# Fitting an antibody to an acidic helix and its neighbouring loops

How does an antibody grip a surface that water already suits well? This site mixes acidic and amide side chains with a few hydrophobic ones, spread over a helix, a strand and nearby loops. Burying a polar group costs it its water, so a binder must offer something in return.

The target is N-acetylgalactosamine-specific PTS system EIIA component 2, from Gammaproteobacteria, and the binder is an antibody Fv. Every structure and binding effect described here is computed, not measured.

Target sequence: MLSIILTGHGGFASGMEKAMKQILGEQSQFIAIDFPETSSTALLTSQLEEAIAQLDCEDGIVFLTDLLGGTPFRVASTLAMQKPGCEVITGTNLQLATGDGAGARRVKR

Starting design: VH: EVQLVESGGGLVQPGGSLRLSCAASGFDLDYLIMNWVRQAPGKGLEWVGQIRKLSTSITTHYAESVKGRFTISRDDSKNSLYLQMNSLKTEDTAVYYCARFKVIGDGPHKWGQGTTVTVSS VL: DIVMTQTPLSLSVTPGQPASISCKSSQSVPQVFGRTTLNWVLQKPGQSPQRLIYEVSNRASGVPDRFSGSGSGTDFTLKISRVEAEDVGVYYCMQQHKTVTFGQGTKLEIK

The two are predicted to dock like this:
């Protein structure tokens, strides 16, 4: 089962997580990490690295990010380059987060 | 077919040293957290320590009972981890396992078969 | 360090009867990304431990629904609604955070 790490500005990740739980119920392979004004590139990097380690995913990780070129996207992309089987998706909306929605383009291409 | 195979166990006198190896196959150590756990004869499971890789560093943690005497290391080119045991005591007698423990979400824990260390005169 | 204390340390149960195992921690089990990483594992005779319950109350894949976990803070419980012969072994509660801690184990036997 793929693991999902959702990250975005402000309360984007935690807000999306609440909506996903309402729609799909609990997701075992899912972590939401916000990037609020009080955060930093270094703190977000540390949080994403910890999430990767704690998920211990055999089947790979999909990073869902809110905005192309933003800090969550850039940090996730840097980490994904270090680990095989990782993908980064940007422009995440609820349809994409709840499944294989058609709304977002993969940025690494 | 994920496998963990421990080796290097044996008989050693108190005060001696021994190095255990754990060879991983079917997956890369990568950024995974890897653990050593031991089980003394007729006793329960006891966590010994862990090793993990962050982007630029390797971090280890140890149980208080072995801190300062045991050192965990890894060699990514051999996809292996090691447990260096120094100043061995009779209470270190146990079967030693390397293990991959999932922390978040569903999934099995992965254990090796174990290697036996006996510390006696 | 967190100490995990299990009671009872052994159980002898007639098949079909319920069983309950308590696990108490010396301090609140910390959360990892908002999840309480308290597991129950079973070590059957001659086998490696296998995960039964993760994150307090979720059954691992392939675990029968007669197993259930509950609790919060410092008090956790594993229940088996109807014990079967294949349930024999040693049950451990297991805390995972920066370090790992096992309870002492509870040996379950068929009477």
């Amino acid at each position: 089962m793929l693991s999902i790490i959702l990250t975005g500005h402000g309360g984007f990740a935690s807000g999306m997580e609440k909506a996903m739980k309402q729609i799909l119920g609990e997701q075992s392979q899912f972590i939401a990490i916000d990037f609020p004004e009080t955060s930093s590139t270094a703190l977000l990097t540390s949080q994403l690295e910890e999430a990767i380690a704690q998920l211990d995913c055999e089947d790979g990780i999909v990073f869902l990010t809110d905005l192309l070129g933003g800090t969550p996207f850039r940090v996730a992309s840097t980490l994904a380059m270090q680990k095989p089987g990782c993908e980064v998706i940007t422009g995440t909306n609820l349809q994409l987060a709840t499944g294989d929605g058609a709304g977002a383009r993969r940025v690494k291409r | 077919e994920v496998q963990l195979v421990e080796s290097g166990g044996g008989l050693v006198q108190p005060g001696g040293s021994l190095r255990l190896s754990c060879a991983a196959s079917g997956f890369d150590l990568d950024y995974l957290i890897m653990n050593w756990v031991r089980q003394a004869p007729g006793k329960g499971l006891e966590w010994v320590g862990q090793i993990r890789k962050l982007s630029t560093s390797i971090t280890t943690h140890y149980a208080e009972s072995v801190k300062g005497r045991f050192t965990i290391s890894r060699d990514d080119s051999k996809n292996s981890l090691y447990l260096q045991m120094n100043s061995l005591k009779t209470e270190d007698t146990a079967v030693y396992y390397c293990a991959r423990f999932k922390v978040i979400g569903d999934g099995p824990h992965k254990w090796g078969q174990g290697t036996t260390v006996t510390v006696s005169s | 360090d967190i100490v995990m204390t299990q009671t009872p340390l052994s159980l002898s149960v007639t098949p079909g009867q319920p069983a309950s195992i308590s696990c108490k921690s010396s301090q609140s089990v910390p959360q990892v990304f908002g999840r309480t990483t308290l597991n129950w594992v079973l070590q059957k005779p001659g086998q490696s431990p296998q995960r039964l319950i993760y994150e307090v109350s979720n059954r691992a894949s392939g675990v029968p629904d007669r197993f259930s976990g509950s609790g919060s803070g410092t008090d956790f419980t594993l229940k088996i609604s109807r014990v079967e012969a294949e349930d024999v072994g040693v049950y451990y509660c297991m805390q995972q955070h920066k370090t790992v801690t096992f309870g002492q184990g509870t040996k379950l036997e068929i009477k």

Numbering runs sequentially along each chain. Binder residues carry VH or VL, and all others belong to the target. Each candidate is made from, and compared with, the incumbent, the best design so far.

## VH L to F at position 54 and D to P at position 106

How does binding shift, if at all, with this pair?

Result: Predicted binding shifts upward, and this candidate becomes the incumbent. VH L54 only grazes target E49, whereas phenylalanine lies against E49, E50 and A53 on the helix. VH P106 trades a backbone hydrogen bond to Q29 for packing, and VH Y31 gains contact with E49, I52 and L79. A broader ring and a stiffer loop may both help, but their contributions cannot be separated.

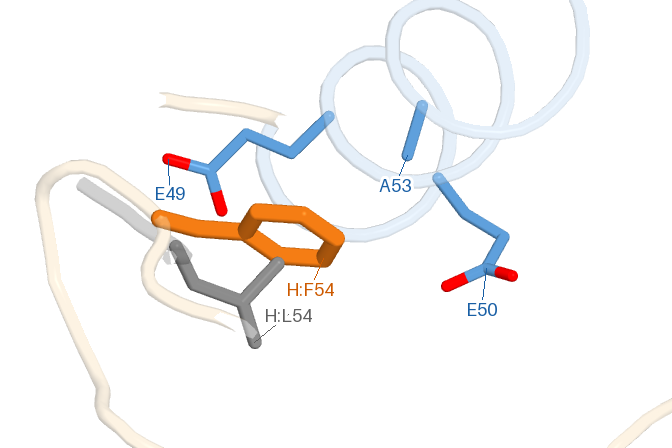
VH L to F at position 54, with the old side chain gray, the new one orange, and target E49, E50 and A53 blue. Here and below, any dashes link polar atoms that lie close in one sampled model; the description keeps to bonds found in a majority of the models.

## VH I to L at position 33, F to L at position 54 and P to D at position 106

Do these mutations damage binding?

Result: They do; predicted binding suffers badly, and the incumbent stays. VH L33 loosens against A53, VH L54 packs only against E49, and VH D106 merely brushes S28 and Q29. Thinner packing in all three heavy-chain binding loops probably adds up.

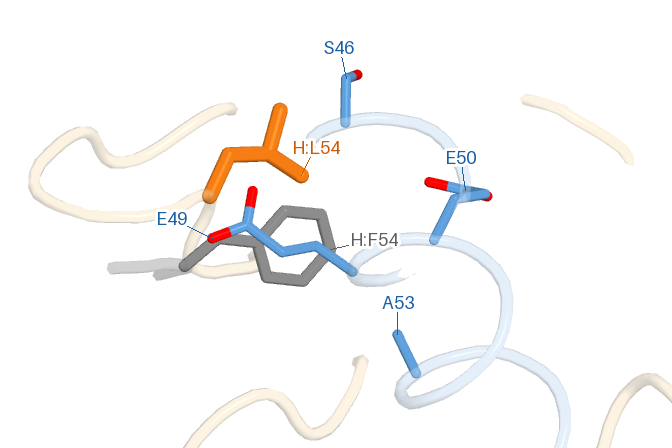
VH F to L at position 54, beside target S46, E49, E50 and A53.

## VH L to H at position 32

Is the effect on affinity positive, negative or null?

Result: Positive, by prediction, so histidine is carried forward. Leucine skims D56 and histidine skims C57 and K83, which explains little. The benefit may be indirect: VH K102 and VH V103 gain hydrogen bonds to the backbone of A53 and Q54 respectively, although VL R35 loses one to S28.

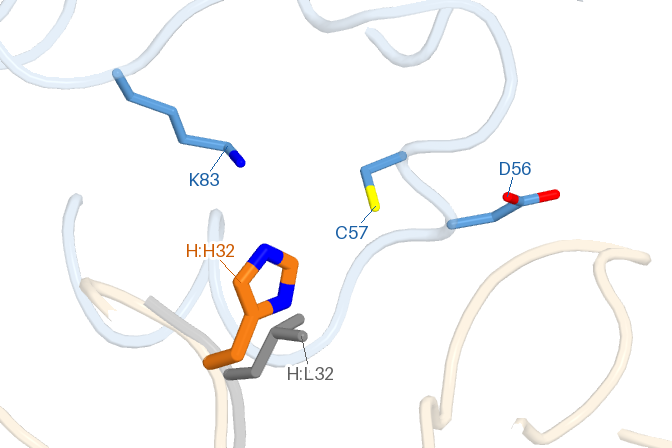
VH L to H at position 32, near target D56, C57 and K83.

## VH V to P at position 103

Which way, if either, does proline shift binding?

Result: Downward in the prediction, and the incumbent keeps valine. Both residues rest against Q54, but the backbone hydrogen bond to it disappears. Proline has no amide hydrogen to donate, a plausible cost in this setting.

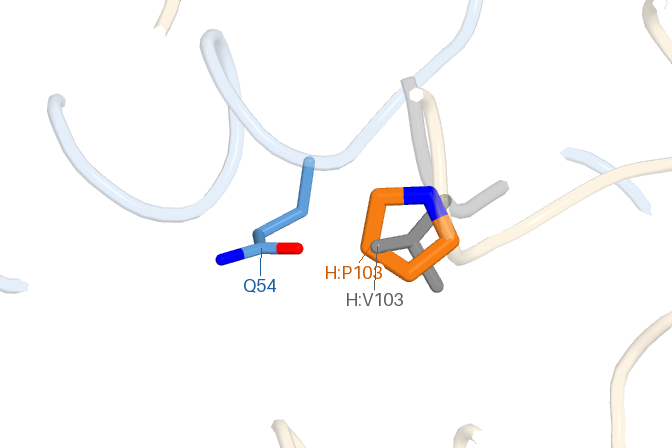
VH V to P at position 103, beside target Q54.

## VH F to M at position 54 and I to R at position 104; VL Y to F at position 54

Does this combination harm binding?

Result: It does; modelled binding falls steeply, and the candidate is dropped. VH M54 leaves E49 and E50 for S46. VH R104 still reaches I31 and L55 and bonds to the F30 backbone, but loses the backbone bond with D56. VL F54 sits closer against S28. Removing the ring from the helix, or placing charge beside hydrophobic residues, could explain the fall.

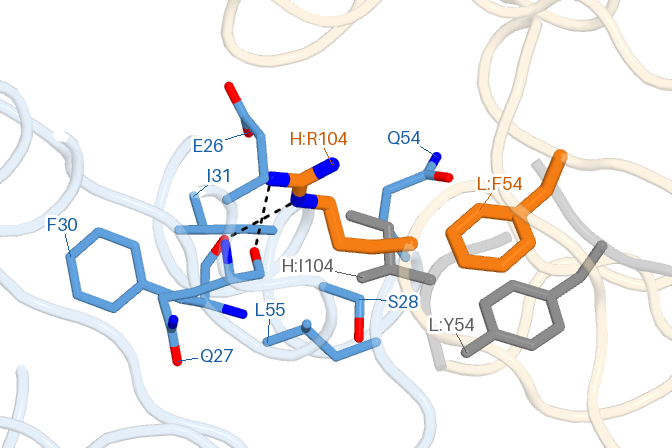
VH I to R at position 104 and VL Y to F at position 54, with target S28, F30, I31, Q54 and L55.

## VH F to Y at position 54; VL V to T at position 32 and R to F at position 35

Is their effect on affinity positive, negative or null?

Result: Strongly negative, as computed, so the incumbent holds. VH Y54 adds a hydrogen bond to E50, but VL T32 slackens against Q54, and VL F35 loses arginine's bonds to the Q27 and F30 backbone. A phenyl ring cannot donate such bonds, making that mutation a reasonable but unproven suspect.

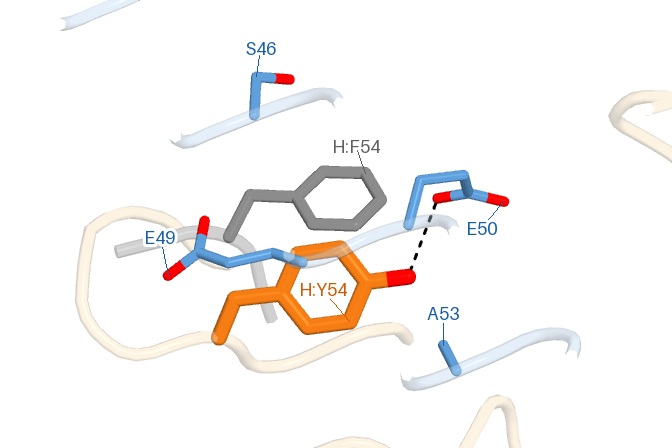
VH F to Y at position 54, beside target S46, E49, E50 and A53.

## VH I to V at position 104

How does binding shift, if at all, with one carbon fewer?

Result: Predicted binding hardly shifts, and isoleucine stays. Valine preserves the packing against I31 and L55 and the backbone bonds with Q54 and D56, while also meeting Q29. The extra carbon appears dispensable.

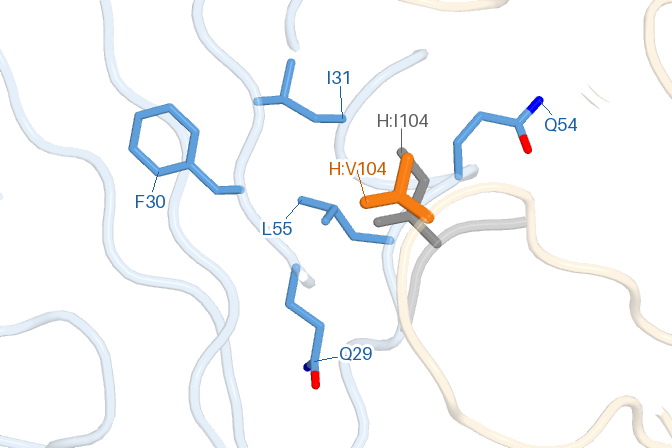
VH I to V at position 104, among target Q29, F30, I31, Q54 and L55.

## VH I to P at position 33 and V to T at position 103

Does this pair damage binding?

Result: It does; predicted binding suffers, and neither mutation is kept. VH P33 still meets A53, while VH T103 replaces the backbone-to-backbone bond with another hydrogen bond to Q54. VH Y31 loses E49 and L79, and VH F54 loses E50, suggesting that the loops sit less snugly on the helix.

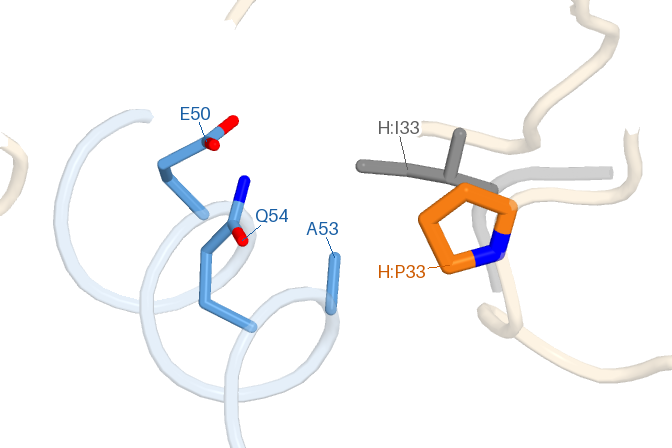
VH I to P at position 33, near target E50, A53 and Q54.

## VH H to L at position 32 and V to P at position 103; VL T to L at position 37

Is the combined effect on affinity positive, negative or null?

Result: Positive in the prediction, and all three enter the incumbent. VH L32 now packs against D56, and VH R100 gains a salt bridge to that aspartate. VH P103 again gives up the backbone bond to Q54, while VL L37 lightly touches Q54 where threonine makes no steady contact. The salt bridge may outweigh the lost bond, though no single mutation can take credit. Notice that a mutation unfavorable alone can belong to a favorable combination.

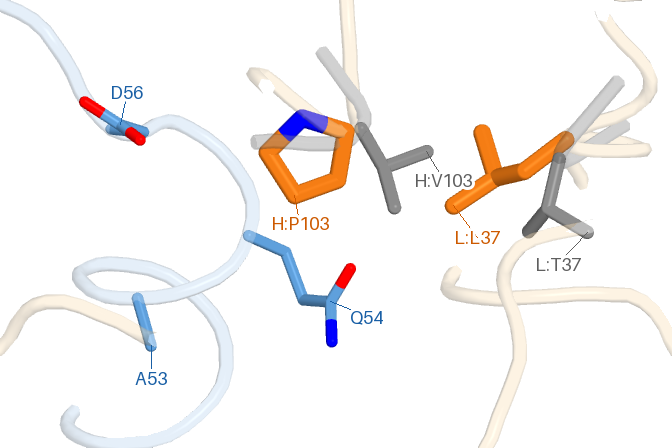
VH V to P at position 103 and VL T to L at position 37, with target A53, Q54 and D56.

## VH R to G at position 100

Does binding shift with glycine here, and which way?

Result: Predicted binding shifts sharply downward, so arginine stays. VH R100 packs against D56 and E58 and forms salt bridges with both; with glycine, the antibody cannot be placed reliably. Lost charge pairing is a likely cause, perhaps alongside a floppier loop.

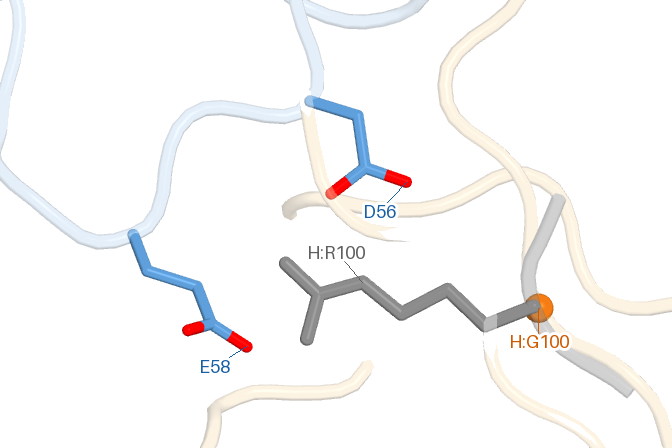
VH R to G at position 100, with the variant laid onto the incumbent's pose beside target D56 and E58.

## VH F to L at position 54, P to D at position 106 and G to K at position 107

Do these three impair binding?

Result: They do; computed binding suffers greatly, and the incumbent stands. VH L54 loses E50, and VH D106 has only glancing contact with S28 and Q29. VH K107 forms a salt bridge with D59 where glycine has no steady partner, but that apparently cannot repay the lost packing.

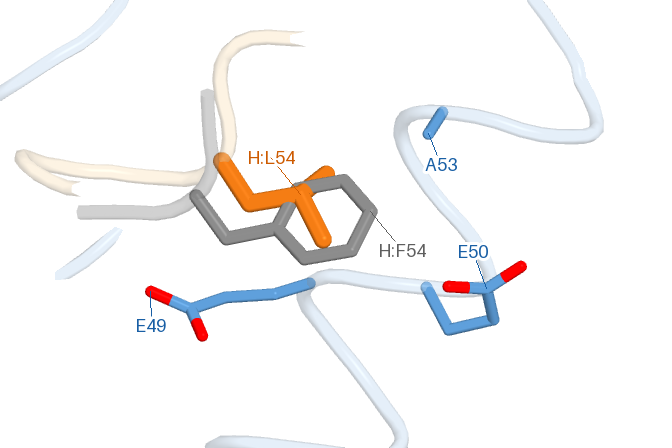
VH F to L at position 54, beside target E49, E50 and A53.

## VH I to P at position 33, F to H at position 101 and G to A at position 105

Positive, negative or null: what is the effect on affinity?

Result: The predicted effect is strongly negative, and nothing carries forward. In the incumbent, VH I33 rests on A53, VH F101 brushes D56, and VH G105 skims S28 and Q29. The candidate has no dependable bound arrangement, so contacts cannot explain the loss; altered loop shape is one possibility.

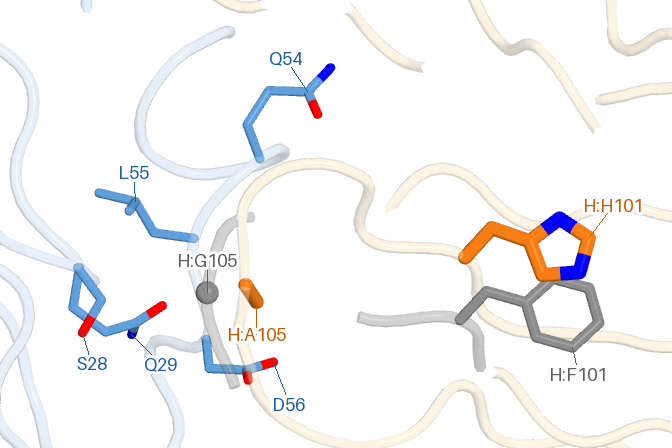
VH G to A at position 105 and F to H at position 101, with target S28, Q29, Q54, L55 and D56.

## VH I to L at position 104

How does binding shift, if at all, when the branch moves?

Result: It stays about level in the prediction, and the incumbent remains. Leucine keeps the packing against I31, Q54 and L55 and the backbone bond with Q54. Together with valine, it suggests that aliphatic character matters more here than exact shape.

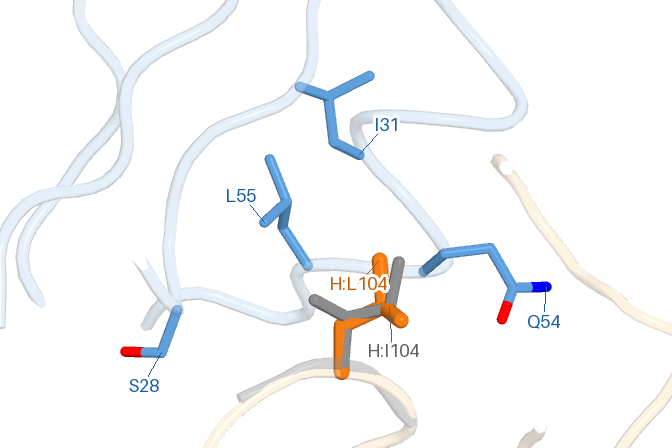
VH I to L at position 104, among target S28, I31, Q54 and L55.

## VH R to H at position 100 and F to A at position 101; VL F to L at position 33

Does this set damage binding?

Result: It does; predicted binding suffers severely, and the set is discarded. The antibody sits differently on the target. VH H100 bonds to E50 instead of bridging D56 and E58, and VH A101 makes no steady contact. VL L33 leaves the patch formed by target I31, I33, E50, A51 and Q54 for I52, I61 and K83. A mostly neutral histidine and a smaller hydrophobe may be unable to hold the earlier arrangement.

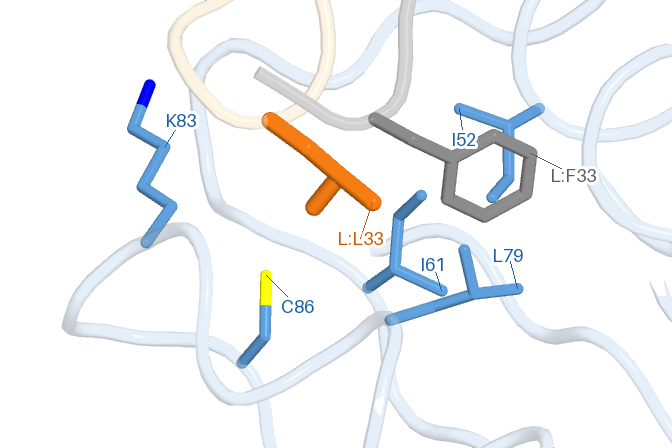
VL F to L at position 33, with the old binder laid onto the new pose near target I52, I61, L79, K83 and C86.

## VH F to L at position 54 and I to Y at position 104

Is this pair's effect on affinity positive, negative or null?

Result: Heavily negative, as modelled, leaving the incumbent in place. VH L54 retains only E49. VH Y104 loses L55 and the backbone bond with Q54, and VL F33 also loses Q54. Tyrosine may be too bulky here, but its effect is entangled with the missing phenylalanine.

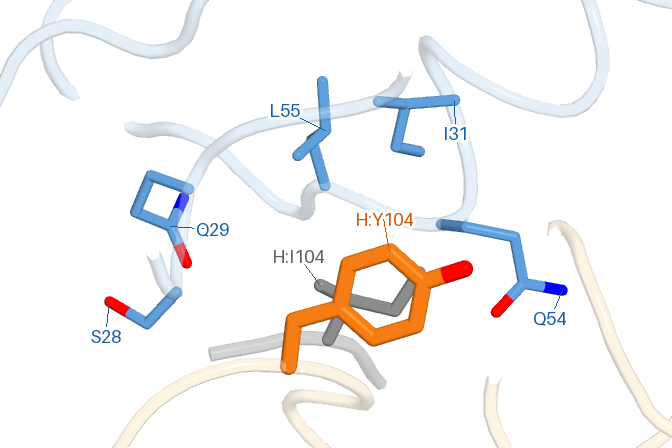
VH I to Y at position 104, among target S28, Q29, I31, Q54 and L55.

## What does this target want from a binder?

The best design carries VH F54, VH P103, VH P106 and VL L37, and its predicted binding is far better than the starting design's.

Final design: VH: EVQLVESGGGLVQPGGSLRLSCAASGFDLDYLIMNWVRQAPGKGLEWVGQIRKFSTSITTHYAESVKGRFTISRDDSKNSLYLQMNSLKTEDTAVYYCARFKPIGPGPHKWGQGTTVTVSS VL: DIVMTQTPLSLSVTPGQPASISCKSSQSVPQVFGRTLLNWVLQKPGQSPQRLIYEVSNRASGVPDRFSGSGSGTDFTLKISRVEAEDVGVYYCMQQHKTVTFGQGTKLEIK

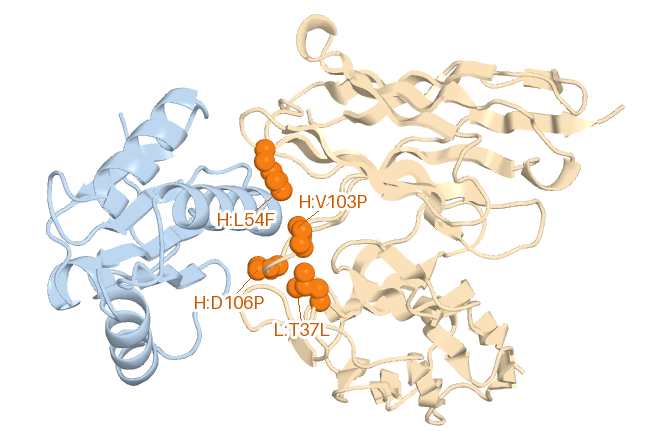
The final complex, with the target pale blue, the binder pale orange and side chains that differ from the start as orange spheres.

The predictions favor arginine at VH position 100, facing acidic D56 and E58, and a modest aliphatic residue at VH position 104, against I31 and L55. Isoleucine, valine and leucine serve about equally there. Single mutations support both conclusions.

With less certainty, because the evidence comes from combinations, they favor phenylalanine at VH position 54 across the helix, isoleucine at VH position 33 against A53, and proline at VH position 106 against Q29. In VL, they favor phenylalanine at position 33 on the patch around target I31, and arginine at position 35 donating hydrogen bonds to the target backbone.

They argue against removing those arginines or rings and, tentatively, against charge or aromatic bulk at VH position 104. Proline at VH position 103 is favored only alongside VH L32 and VL L37, so those three are best carried together.